# Redesigning a minibinder against a SnoaL-like domain-containing protein

Our target is a bacterial SnoaL-like domain-containing protein.

Target sequence: MYTPDEVRSLVTRYIDMMCNNDIDGIMELYAEGAVSEDPVGGPAHEGKDAIRAFYAAVTPALHVELKGPVCVAANSCAFLLLARHNFEDHSSYLDATDVFTFNDEGKITHMQAFWNMADVREQP

Starting binder: MARRRQISFIFPVVMRHIPRARRRIASLERALAAGRSVDGMSPAEIRALLRRLKADLRRSEAYLRKNKAVRRAAADPEGRAELDEILRQ

The two are predicted to dock like this:
Amino acid sequence: MYTPDEVRSLVTRYIDMMCNNDIDGIMELYAEGAVSEDPVGGPAHEGKDAIRAFYAAVTPALHVELKGPVCVAANSCAFLLLARHNFEDHSSYLDATDVFTFNDEGKITHMQAFWNMADVREQP
Amino acid sequence: MARRRQISFIFPVVMRHIPRARRRIASLERALAAGRSVDGMSPAEIRALLRRLKADLRRSEAYLRKNKAVRRAAADPEGRAELDEILRQ
């Protein structure tokens, strides 16, 4: 089981890997048989193959910024992020909260991302 | 809810961007052909902006092609059918 500071470090690495399109590094964080809901309420991505396909689709086109503390409790964490996609002359972006749930080996068994298309904003 | 399947926020915003980008490019091309000024830009500046906007449009179109193939490989049957419907344009 990770300490809170180790979990905060893991989240920092996750954000960096998202921004650097390091899909292999991201997938090392996940347990076999993990489930990802991004967003919650949409189709679940079950198992590492489905989760890898999701990240391959989003990381090349996404910039992510951590927006505040990583909150840690029990075997889980929650953190706020800004997700942004850039076009030549404007950006589309939203705030999302991600929750990771870990097993005893410190691997992510469940990821839940909270966001809605209604909250997507644009900035010149 | 089945109609509202969410794959990522990027896909809908790119889908929305493409027709807007095409309209803006066409408008600038018409202005250039007519000799009209746009926001004080010279003809050379308009042509440079057009090159950047066209490259951006090509990146958006490539994103959709690449992600269609990846999502087909990973999507369940229902998700695949809905993705195909969205991308048929």
């Amino acid at each position: 089981m990770y300490t809170p500071d180790e979990v905060r470090s893991l989240v920092t690495r996750y954000i960096d890997m998202m921004c650097n399109n390091d899909i292999d590094g991201i997938m090392e964080l996940y347990a076999e048989g993990a489930v990802s809901e991004d967003p919650v309420g949409g189709p679940a991505h079950e198992g590492k193959d489905a989760i890898r396909a999701f990240y391959a689709a989003v990381t090349p086109a996404l910039h992510v910024e951590l927006k505040g503390p990583v909150c840690v409790a029990a075997n889980s964490c929650a953190f706020l992020l800004l997700a942004r996609h850039n076009f030549e002359d404007h950006s589309s972006y939203l705030d999302a909260t991600d929750v990771f749930t870990f097993n005893d080996e410190g691997k992510i068994t469940h990821m839940q991302a909270f966001w809605n298309m209604a909250d997507v904003r644009e900035q010149p | 809810m089945a109609r509202r399947r969410q794959i990522s926020f990027i896909f809908p915003v790119v889908m929305r961007h493409i027709p807007r980008a095409r309209r803006r490019i066409a408008s600038l091309e018409r202005a250039l052909a007519a000799g009209r000024s746009v926001d004080g830009m010279s003809p050379a500046e308009i042509r440079a902006l057009l090159r950047r906007l066209k490259a951006d449009l090509r990146r958006s179109e490539a994103y959709l092609r690449k992600n269609k193939a990846v999502r087909r490989a990973a999507a369940d049957p229902e998700g695949r059918a809905e993705l195909d419907e969205i991308l048929r344009q």

The structures and the binding calls alike are computed predictions, and no experiment stands behind them.

## F9R, I10V and R52A

We begin on the binder's first helix. Phe9 packs against the target's Leu62, Leu94, Trp115 and Val120, among others, and Ile10 sits on Val58, Ala61, Leu62 and His85. On helix 2, Arg52 forms a salt bridge with the target's Glu88. The variant changes all three.

It is predicted to diminish binding sharply, so the parent sequence stays as it was. The model finds no reliable placement, so there are no new contacts to read. A likely contributor is Arg9, which brings a charge to a largely greasy pocket.

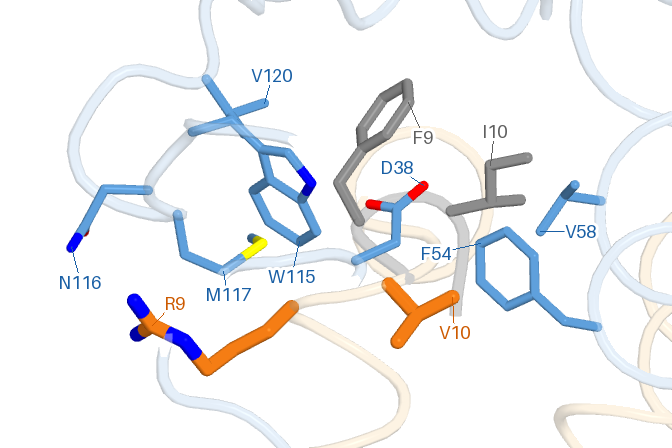
Close-up of F9R and I10V, the variant laid onto the earlier design's pose, with old side chains gray, new ones orange, and the target's Asp38, Phe54, Val58, Trp115, Asn116, Met117 and Val120 blue. Each close-up shows one of several predicted models, with close polar atoms joined by dashes; some don't hold up in repeat predictions, and the text doesn't count them.

## Q6P, P12Y and R24K

Gln6, in the loop before helix 1, makes only light contact with the target, near Pro39, Pro43 and Trp115. Pro12 rests on the target's Met117, and Arg24, further along the helix, pairs with Asp89.

This variant is predicted to boost binding, and all three edits enter the parent sequence. Pro6 now packs on the target's Pro43 and His45, Tyr12 reaches Val120 as well as Met117, and Lys24 keeps the salt bridge. Binder residues Val13, His17 and Leu53 each gain a contact too. The larger surface of Tyr12 probably helps, though the edits came together and none can claim the credit.

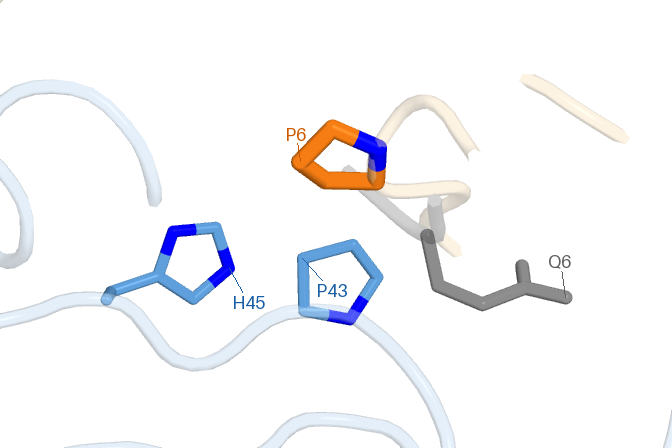
Close-up of Q6P, the old binder laid onto the new pose, with the target's Pro43 and His45.

## I7W, F9Y and R80L

Ile7, in the leading loop, only grazes the target's Asp38, Pro39 and Trp115. Phe9 is still in its pocket, now touching Tyr93 as well. Arg80, on helix 3, has no steady contact with the target. All three change here.

The variant is predicted to diminish binding by a wide margin, and the parent sequence is kept. Its pose is too uncertain to interpret. Tyr9 keeps the ring but adds a polar hydroxyl, which may suit this pocket poorly; the bulk of Trp7 could matter just as much.

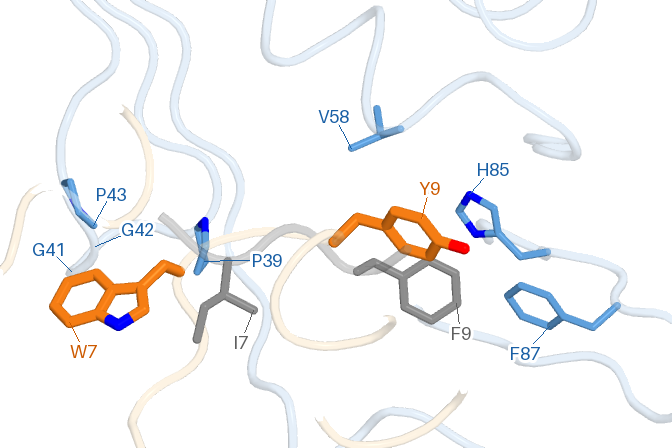
Close-up of F9Y and I7W, with the target's Pro39, Gly41, Gly42, Pro43, Val58, His85 and Phe87.

## F9H and R80K

Here are the same two binder positions with different side chains. Phe9 holds its broad set of contacts, from Leu62 across to Val120, and Arg80 still touches nothing steadily.

The variant is predicted to diminish binding, plainly but not drastically, so neither edit is kept. His9 holds on to the target's Leu62, Leu94 and Trp115 but loses Ala83, Arg84, Ser92, Tyr93 and Val120. Lys80 remains without a steady contact. The simplest inference is that histidine, smaller and more polar than phenylalanine, fills the pocket less well.

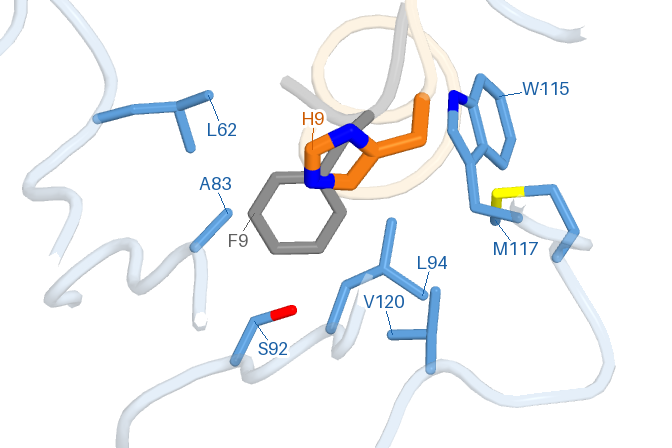
Close-up of F9H, with the target's Leu62, Ala83, Ser92, Leu94, Trp115, Met117 and Val120.

## I10L, V13R and R20K

All three residues lie on helix 1. Ile10 packs on the target's Val58, Ala61, Leu62 and His85; Val13 packs on His85, Phe87 and Ser92; Arg20 makes a salt bridge with Glu122.

Binding is predicted to diminish heavily, and the parent sequence is unchanged. No trustworthy pose emerges. Lys20 retains the positive charge, so V13R is the more suspicious edit: it puts a long, charged side chain where a small greasy one sat. That remains an inference, since the three were never separated.

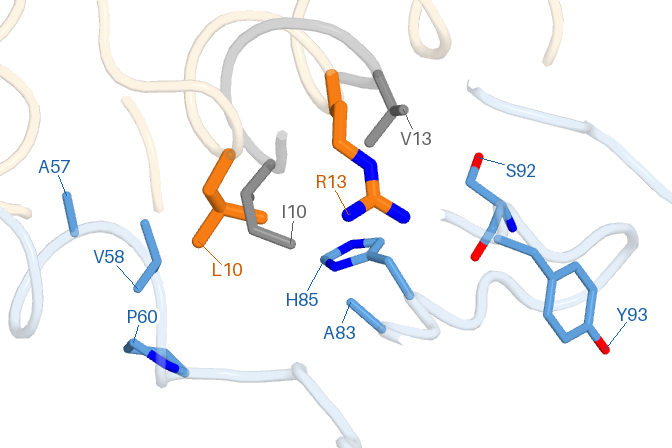
Close-up of V13R and I10L, with the target's Ala57, Val58, Pro60, Ala83, His85, Ser92 and Tyr93.

## R4N and F9D

Arg4, near the start of the binder, comes only lightly near the target's Pro43. Phe9 is in its usual place among Leu62, Leu94, Trp115 and their neighbors. The variant replaces both.

It is predicted to diminish binding severely, and we go on with the same parent sequence. The model cannot settle on a placement. Asp9 is small and negatively charged, a probable mismatch for a pocket that had held a large aromatic ring.

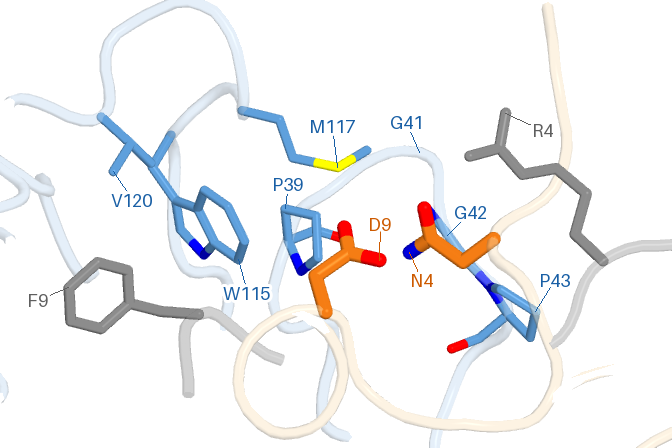
Close-up of F9D and R4N, the variant laid onto the earlier design's pose, with the target's Pro39, Gly41, Gly42, Pro43, Trp115, Met117 and Val120.

## R71V and A75I

Now we move away from the interface. Arg71 is on helix 2 and Ala75 in the loop after it; neither has a steady contact with the target.

The variant is predicted to boost binding, and both edits join the parent sequence. Val71 and Ile75 still touch nothing on the target. The changes appear elsewhere: Arg5 now packs on Pro43 and Pro6 on Pro39 and Gly41, while Val13 gives up His85. These contacts don't really explain the gain. Two greasier side chains might steady the binder itself, but that is a guess.

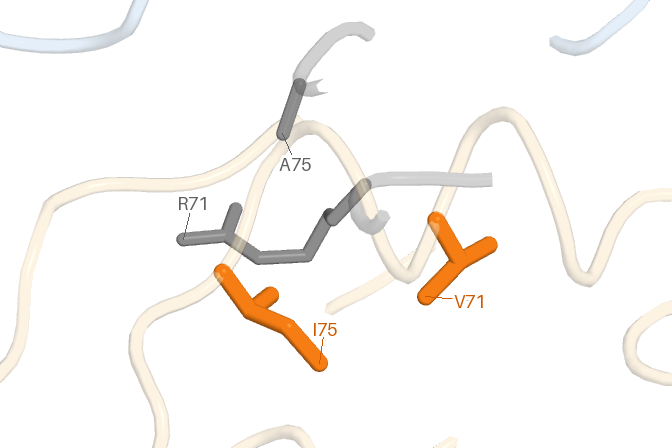
Close-up of R71V and A75I, the old binder laid onto the new pose, with no target residue close enough to be drawn.

## F9R, K24S and L53R

Arginine returns to position 9, in a new combination. Phe9 fills its pocket as before, Lys24 pairs with the target's Asp89, and Leu53, on helix 2, packs on Glu88 and Asp89.

The variant is predicted to diminish binding greatly; none of it is carried forward. Once more there is no dependable pose. Arg53 would face two acidic residues, which sounds favorable, yet it doesn't rescue the set. The charge of Arg9 in a mostly greasy pocket is again a reasonable suspect.

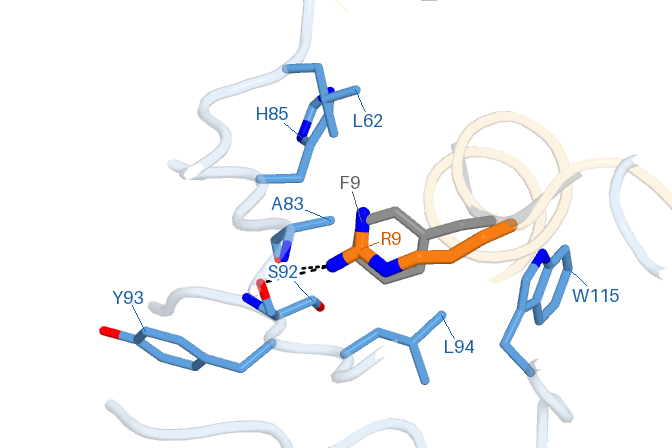
Close-up of F9R, with the target's Leu62, Ala83, His85, Ser92, Tyr93, Leu94 and Trp115.

## I10V, V13L and V14A

These are three greasy-for-greasy swaps on helix 1. Ile10 packs on the target's Val58, Ala61 and His85, Val13 on Phe87 and Ser92, and Val14 on Phe87.

Even so, the variant is predicted to diminish binding strongly, and the parent sequence holds. This time the pose can be read. Val10 trades His85 for Leu62, Leu13 gains His85, and Ala14 loses its steady contact. Phe9 also lets go of Arg84. Ala14 is probably too small to reach Phe87, but so large a drop isn't fully explained by these contacts.

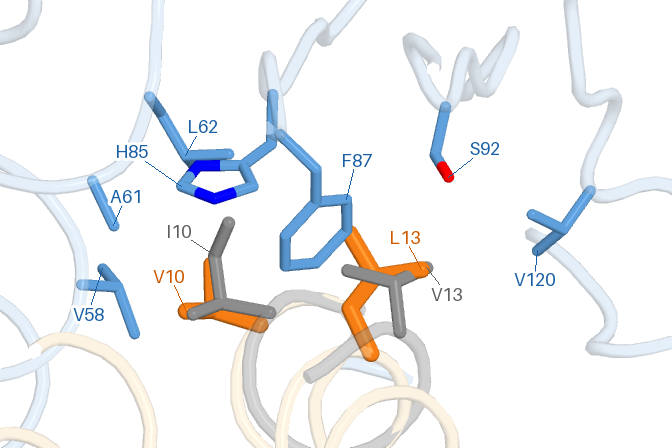
Close-up of I10V and V13L, with the target's Val58, Ala61, Leu62, His85, Phe87, Ser92 and Val120.

## R5E, R16L and N67E

Arg5, in the leading loop, packs on the target's Pro43. Arg16, on helix 1, lies lightly near Glu122, and Asn67, on helix 2, packs on Ala57.

The variant is predicted to diminish binding markedly, leaving the parent sequence in place. The new side chains have no reliable position. One plausible cost is the loss of Arg16's positive charge close to the target's acidic Glu122, but any of the three edits could be responsible.

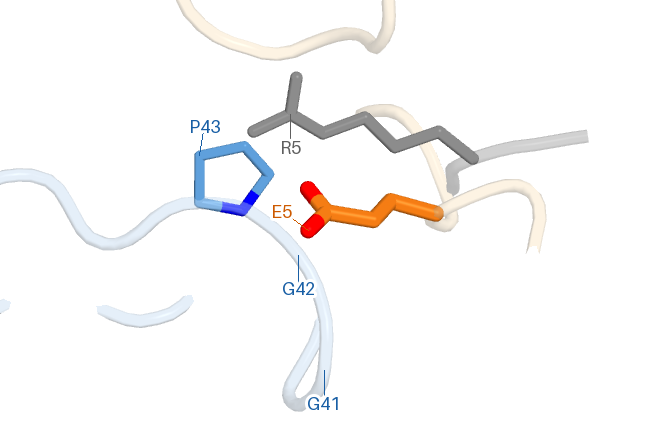
Close-up of R5E, with the target's Gly41, Gly42 and Pro43.

## S8L and F9L

Ser8, the last loop residue before helix 1, lightly meets the target's Asp38, Pro39, Phe54, Val58 and Trp115. Its neighbor Phe9 packs deeply. Both become leucine.

The variant is predicted to diminish binding by a large amount, so both edits are dropped. Leu8 does gain packing on Phe54. Leu9, however, keeps only Leu62, Leu94, Trp115 and Val120, losing Ala83, Arg84, Ser92 and Tyr93. Leucine is greasy but smaller than phenylalanine and has no ring, so greasiness alone may not be enough here.

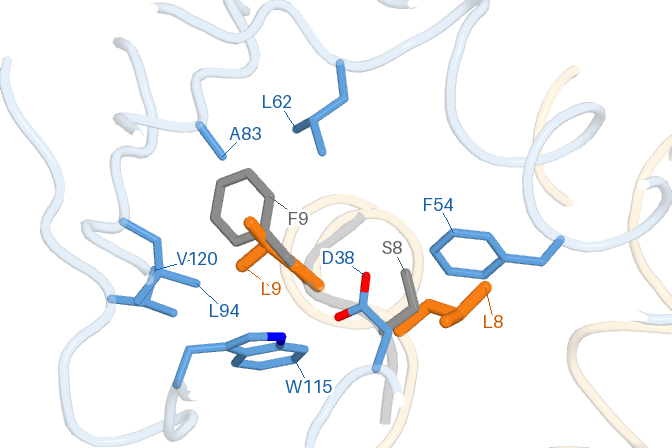
Close-up of F9L and S8L, with the target's Asp38, Phe54, Leu62, Ala83, Leu94, Trp115 and Val120.

## I7L, K24G and Y63F

Ile7 brushes the target's Pro39, Trp115 and Met117. Lys24 holds its salt bridge with Asp89, and Tyr63, on helix 2, uses its side chain to hydrogen-bond to the backbone of Ala57.

The variant is predicted to diminish binding steeply, and the parent sequence stands. The whole pose shifts. Leu7 still only brushes the same residues, Gly24 has no steady contact, and Phe63 packs on Ala61 without the hydrogen bond. Losing two polar links at once, the salt bridge and the hydroxyl's bond, is a likely part of the cost.

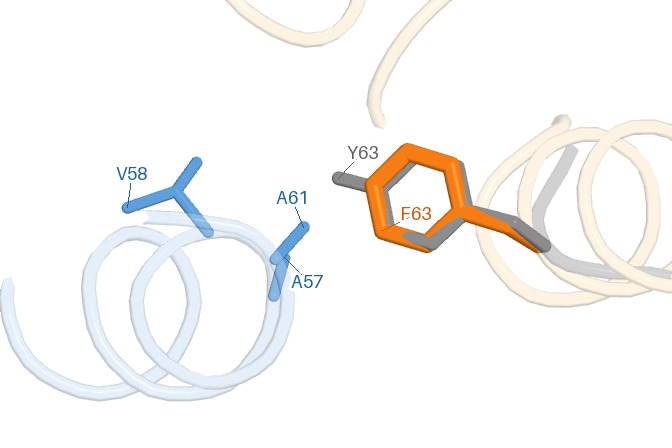
Close-up of Y63F, with the target's Ala57, Val58 and Ala61.

## F9L, H17I and A74R

Leucine comes back at position 9, without the change at Ser8. Alongside it, His17 packs on the target's Phe87 and His90, and Ala74, near the end of helix 2, lies lightly by Pro43.

The variant is predicted to diminish binding drastically; the parent sequence doesn't move. No clear pose is available. The lost ring at position 9 is again a fair suspect, though H17I and A74R came with it.

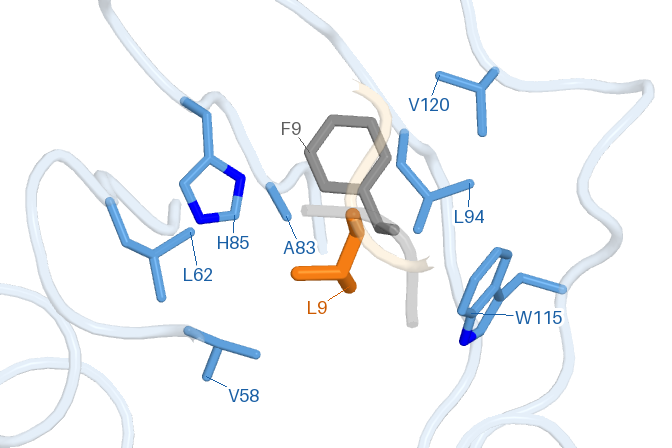
Close-up of F9L, with the target's Val58, Leu62, Ala83, His85, Leu94, Trp115 and Val120.

## V14M, H17L and R52Y

Val14 and His17 both pack on the target's Phe87, and His17 also touches His90. Arg52 packs on Glu88 and forms a salt bridge with it.

The variant is predicted to diminish binding profoundly, and all three edits are set aside. Its placement can't be trusted. Tyr52 has no positive charge to offer Glu88, which is one probable loss among several possible ones.

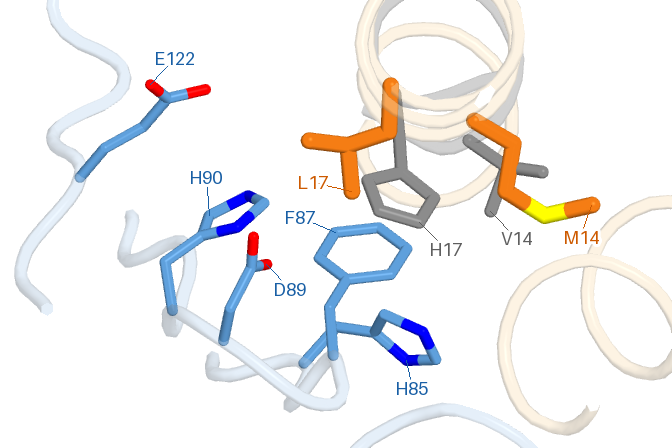
Close-up of H17L and V14M, the variant laid onto the earlier design's pose, with the target's His85, Phe87, Asp89, His90 and Glu122.

## V13A and R52K

This pair is milder in chemistry. Val13 packs on the target's Phe87 and Ser92, and Arg52 has its salt bridge with Glu88.

The variant is predicted to diminish binding to a moderate degree, and the parent sequence remains. Ala13 keeps Phe87 but loses Ser92. Lys52 still packs on Glu88, but without the salt bridge. Elsewhere, Pro6 gains Gly42 and Phe11 loses Val58. Alanine's smaller side chain probably covers less of the strand surface.

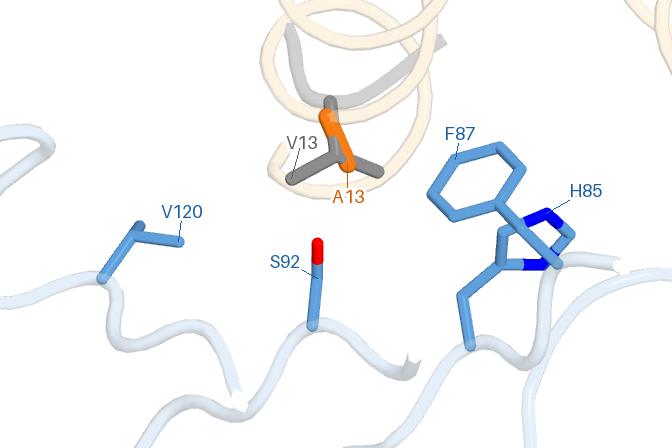
Close-up of V13A, with the target's His85, Phe87, Ser92 and Val120.

## P6Q and N67M

Here Pro6 goes back to the original glutamine. Pro6 packs on the target's Pro39 and Gly41, while Asn67 packs on Ala57.

The variant is predicted to diminish binding, clearly though not severely, so Pro6 and Asn67 stay. Gln6 hovers near Pro39, Gly41 and Pro43 without firm packing, and Met67 still packs on Ala57. Arg5 loses Pro43 and Phe11 loses Val58. Polar, flexible glutamine probably settles less firmly on this loop than proline.

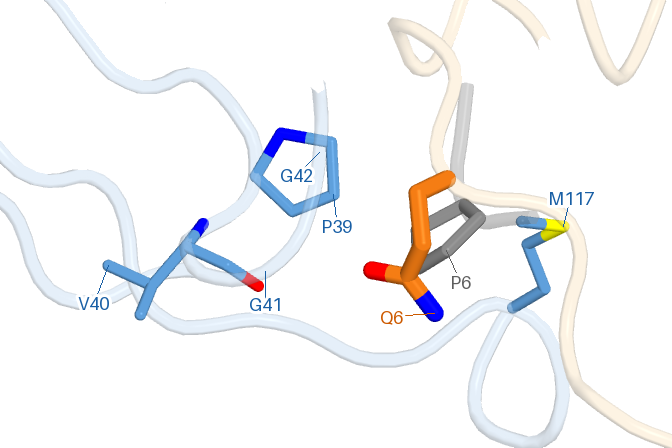
Close-up of P6Q, with the target's Pro39, Val40, Gly41, Gly42 and Met117.

## F9M, H17F and N67T

Phe9 fills the pocket lined by Leu62, Leu94, Trp115 and Val120, His17 packs on Phe87 and His90, and Asn67 packs on Ala57. All three are replaced.

The variant is predicted to diminish binding very substantially, and nothing is carried forward. The model offers no firm pose. Met9 is greasy but lacks an aromatic ring, which may be part of the problem.

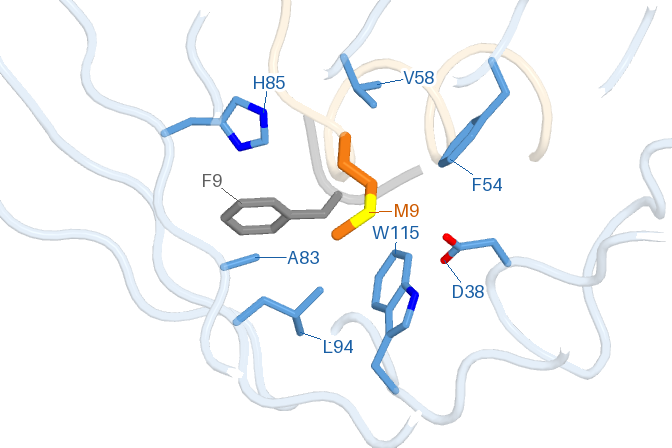
Close-up of F9M, with the target's Asp38, Phe54, Val58, Ala83, His85, Leu94 and Trp115.

## The best design

The overall best is the parent sequence we now hold: the starting binder plus Q6P, P12Y, R24K, R71V and A75I. Its binding is predicted to be far better than the start's.

Best binder: MARRRPISFIFYVVMRHIPRARRKIASLERALAAGRSVDGMSPAEIRALLRRLKADLRRSEAYLRKNKAVVRAAIDPEGRAELDEILRQ

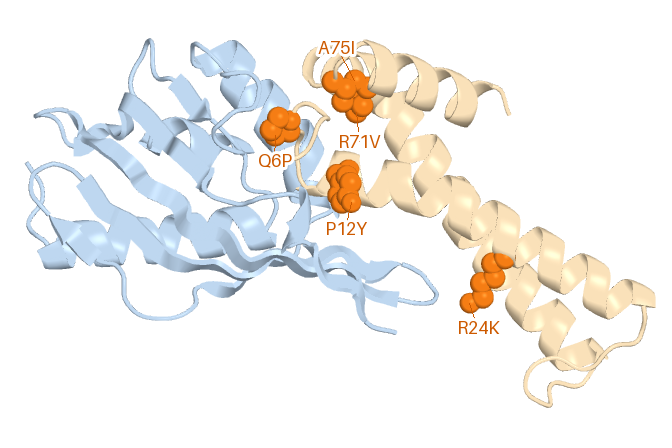
The whole final complex, with the target pale blue, the binder pale orange, and the side chains that differ from the start shown as orange spheres.

## What this target wants from a binder

The predictions favor a large, purely greasy aromatic at binder position 9, set among the target's Leu62, Leu94, Trp115 and Val120. Arginine, aspartate, histidine, tyrosine, leucine and methionine all fare worse there, though always alongside another edit.

Next to it, compact greasy residues at 10, 13 and 14 suit the target's Val58, Ala61 and Phe87. Arginine or alanine at 13 appears only in weaker variants, and so does alanine at 14. His17 belongs to the same face, and its greasy replacements also appear only in losing combinations.

Around this core, the predictions favor positive charge facing the target's acids: Arg20 toward Glu122, Lys24 toward Asp89 and Arg52 toward Glu88. Lysine does well at 24 but comes with a loss at 52, where the salt bridge disappears. Tyr63 appears worth keeping for its hydrogen bond to Ala57's backbone.

At the edge, proline at 6 and tyrosine at 12 came in with a gain, and returning 6 to glutamine came with a loss. Away from the target, Val71 and Ile75 accompany a gain that the contacts leave unexplained.

What to avoid, as far as the predictions go, is charge or lost bulk at position 9, a charged side chain at 13, and giving up the positive charges that face Glu88 and Asp89. Most edits came in groups, so these are leanings, best tested one change at a time.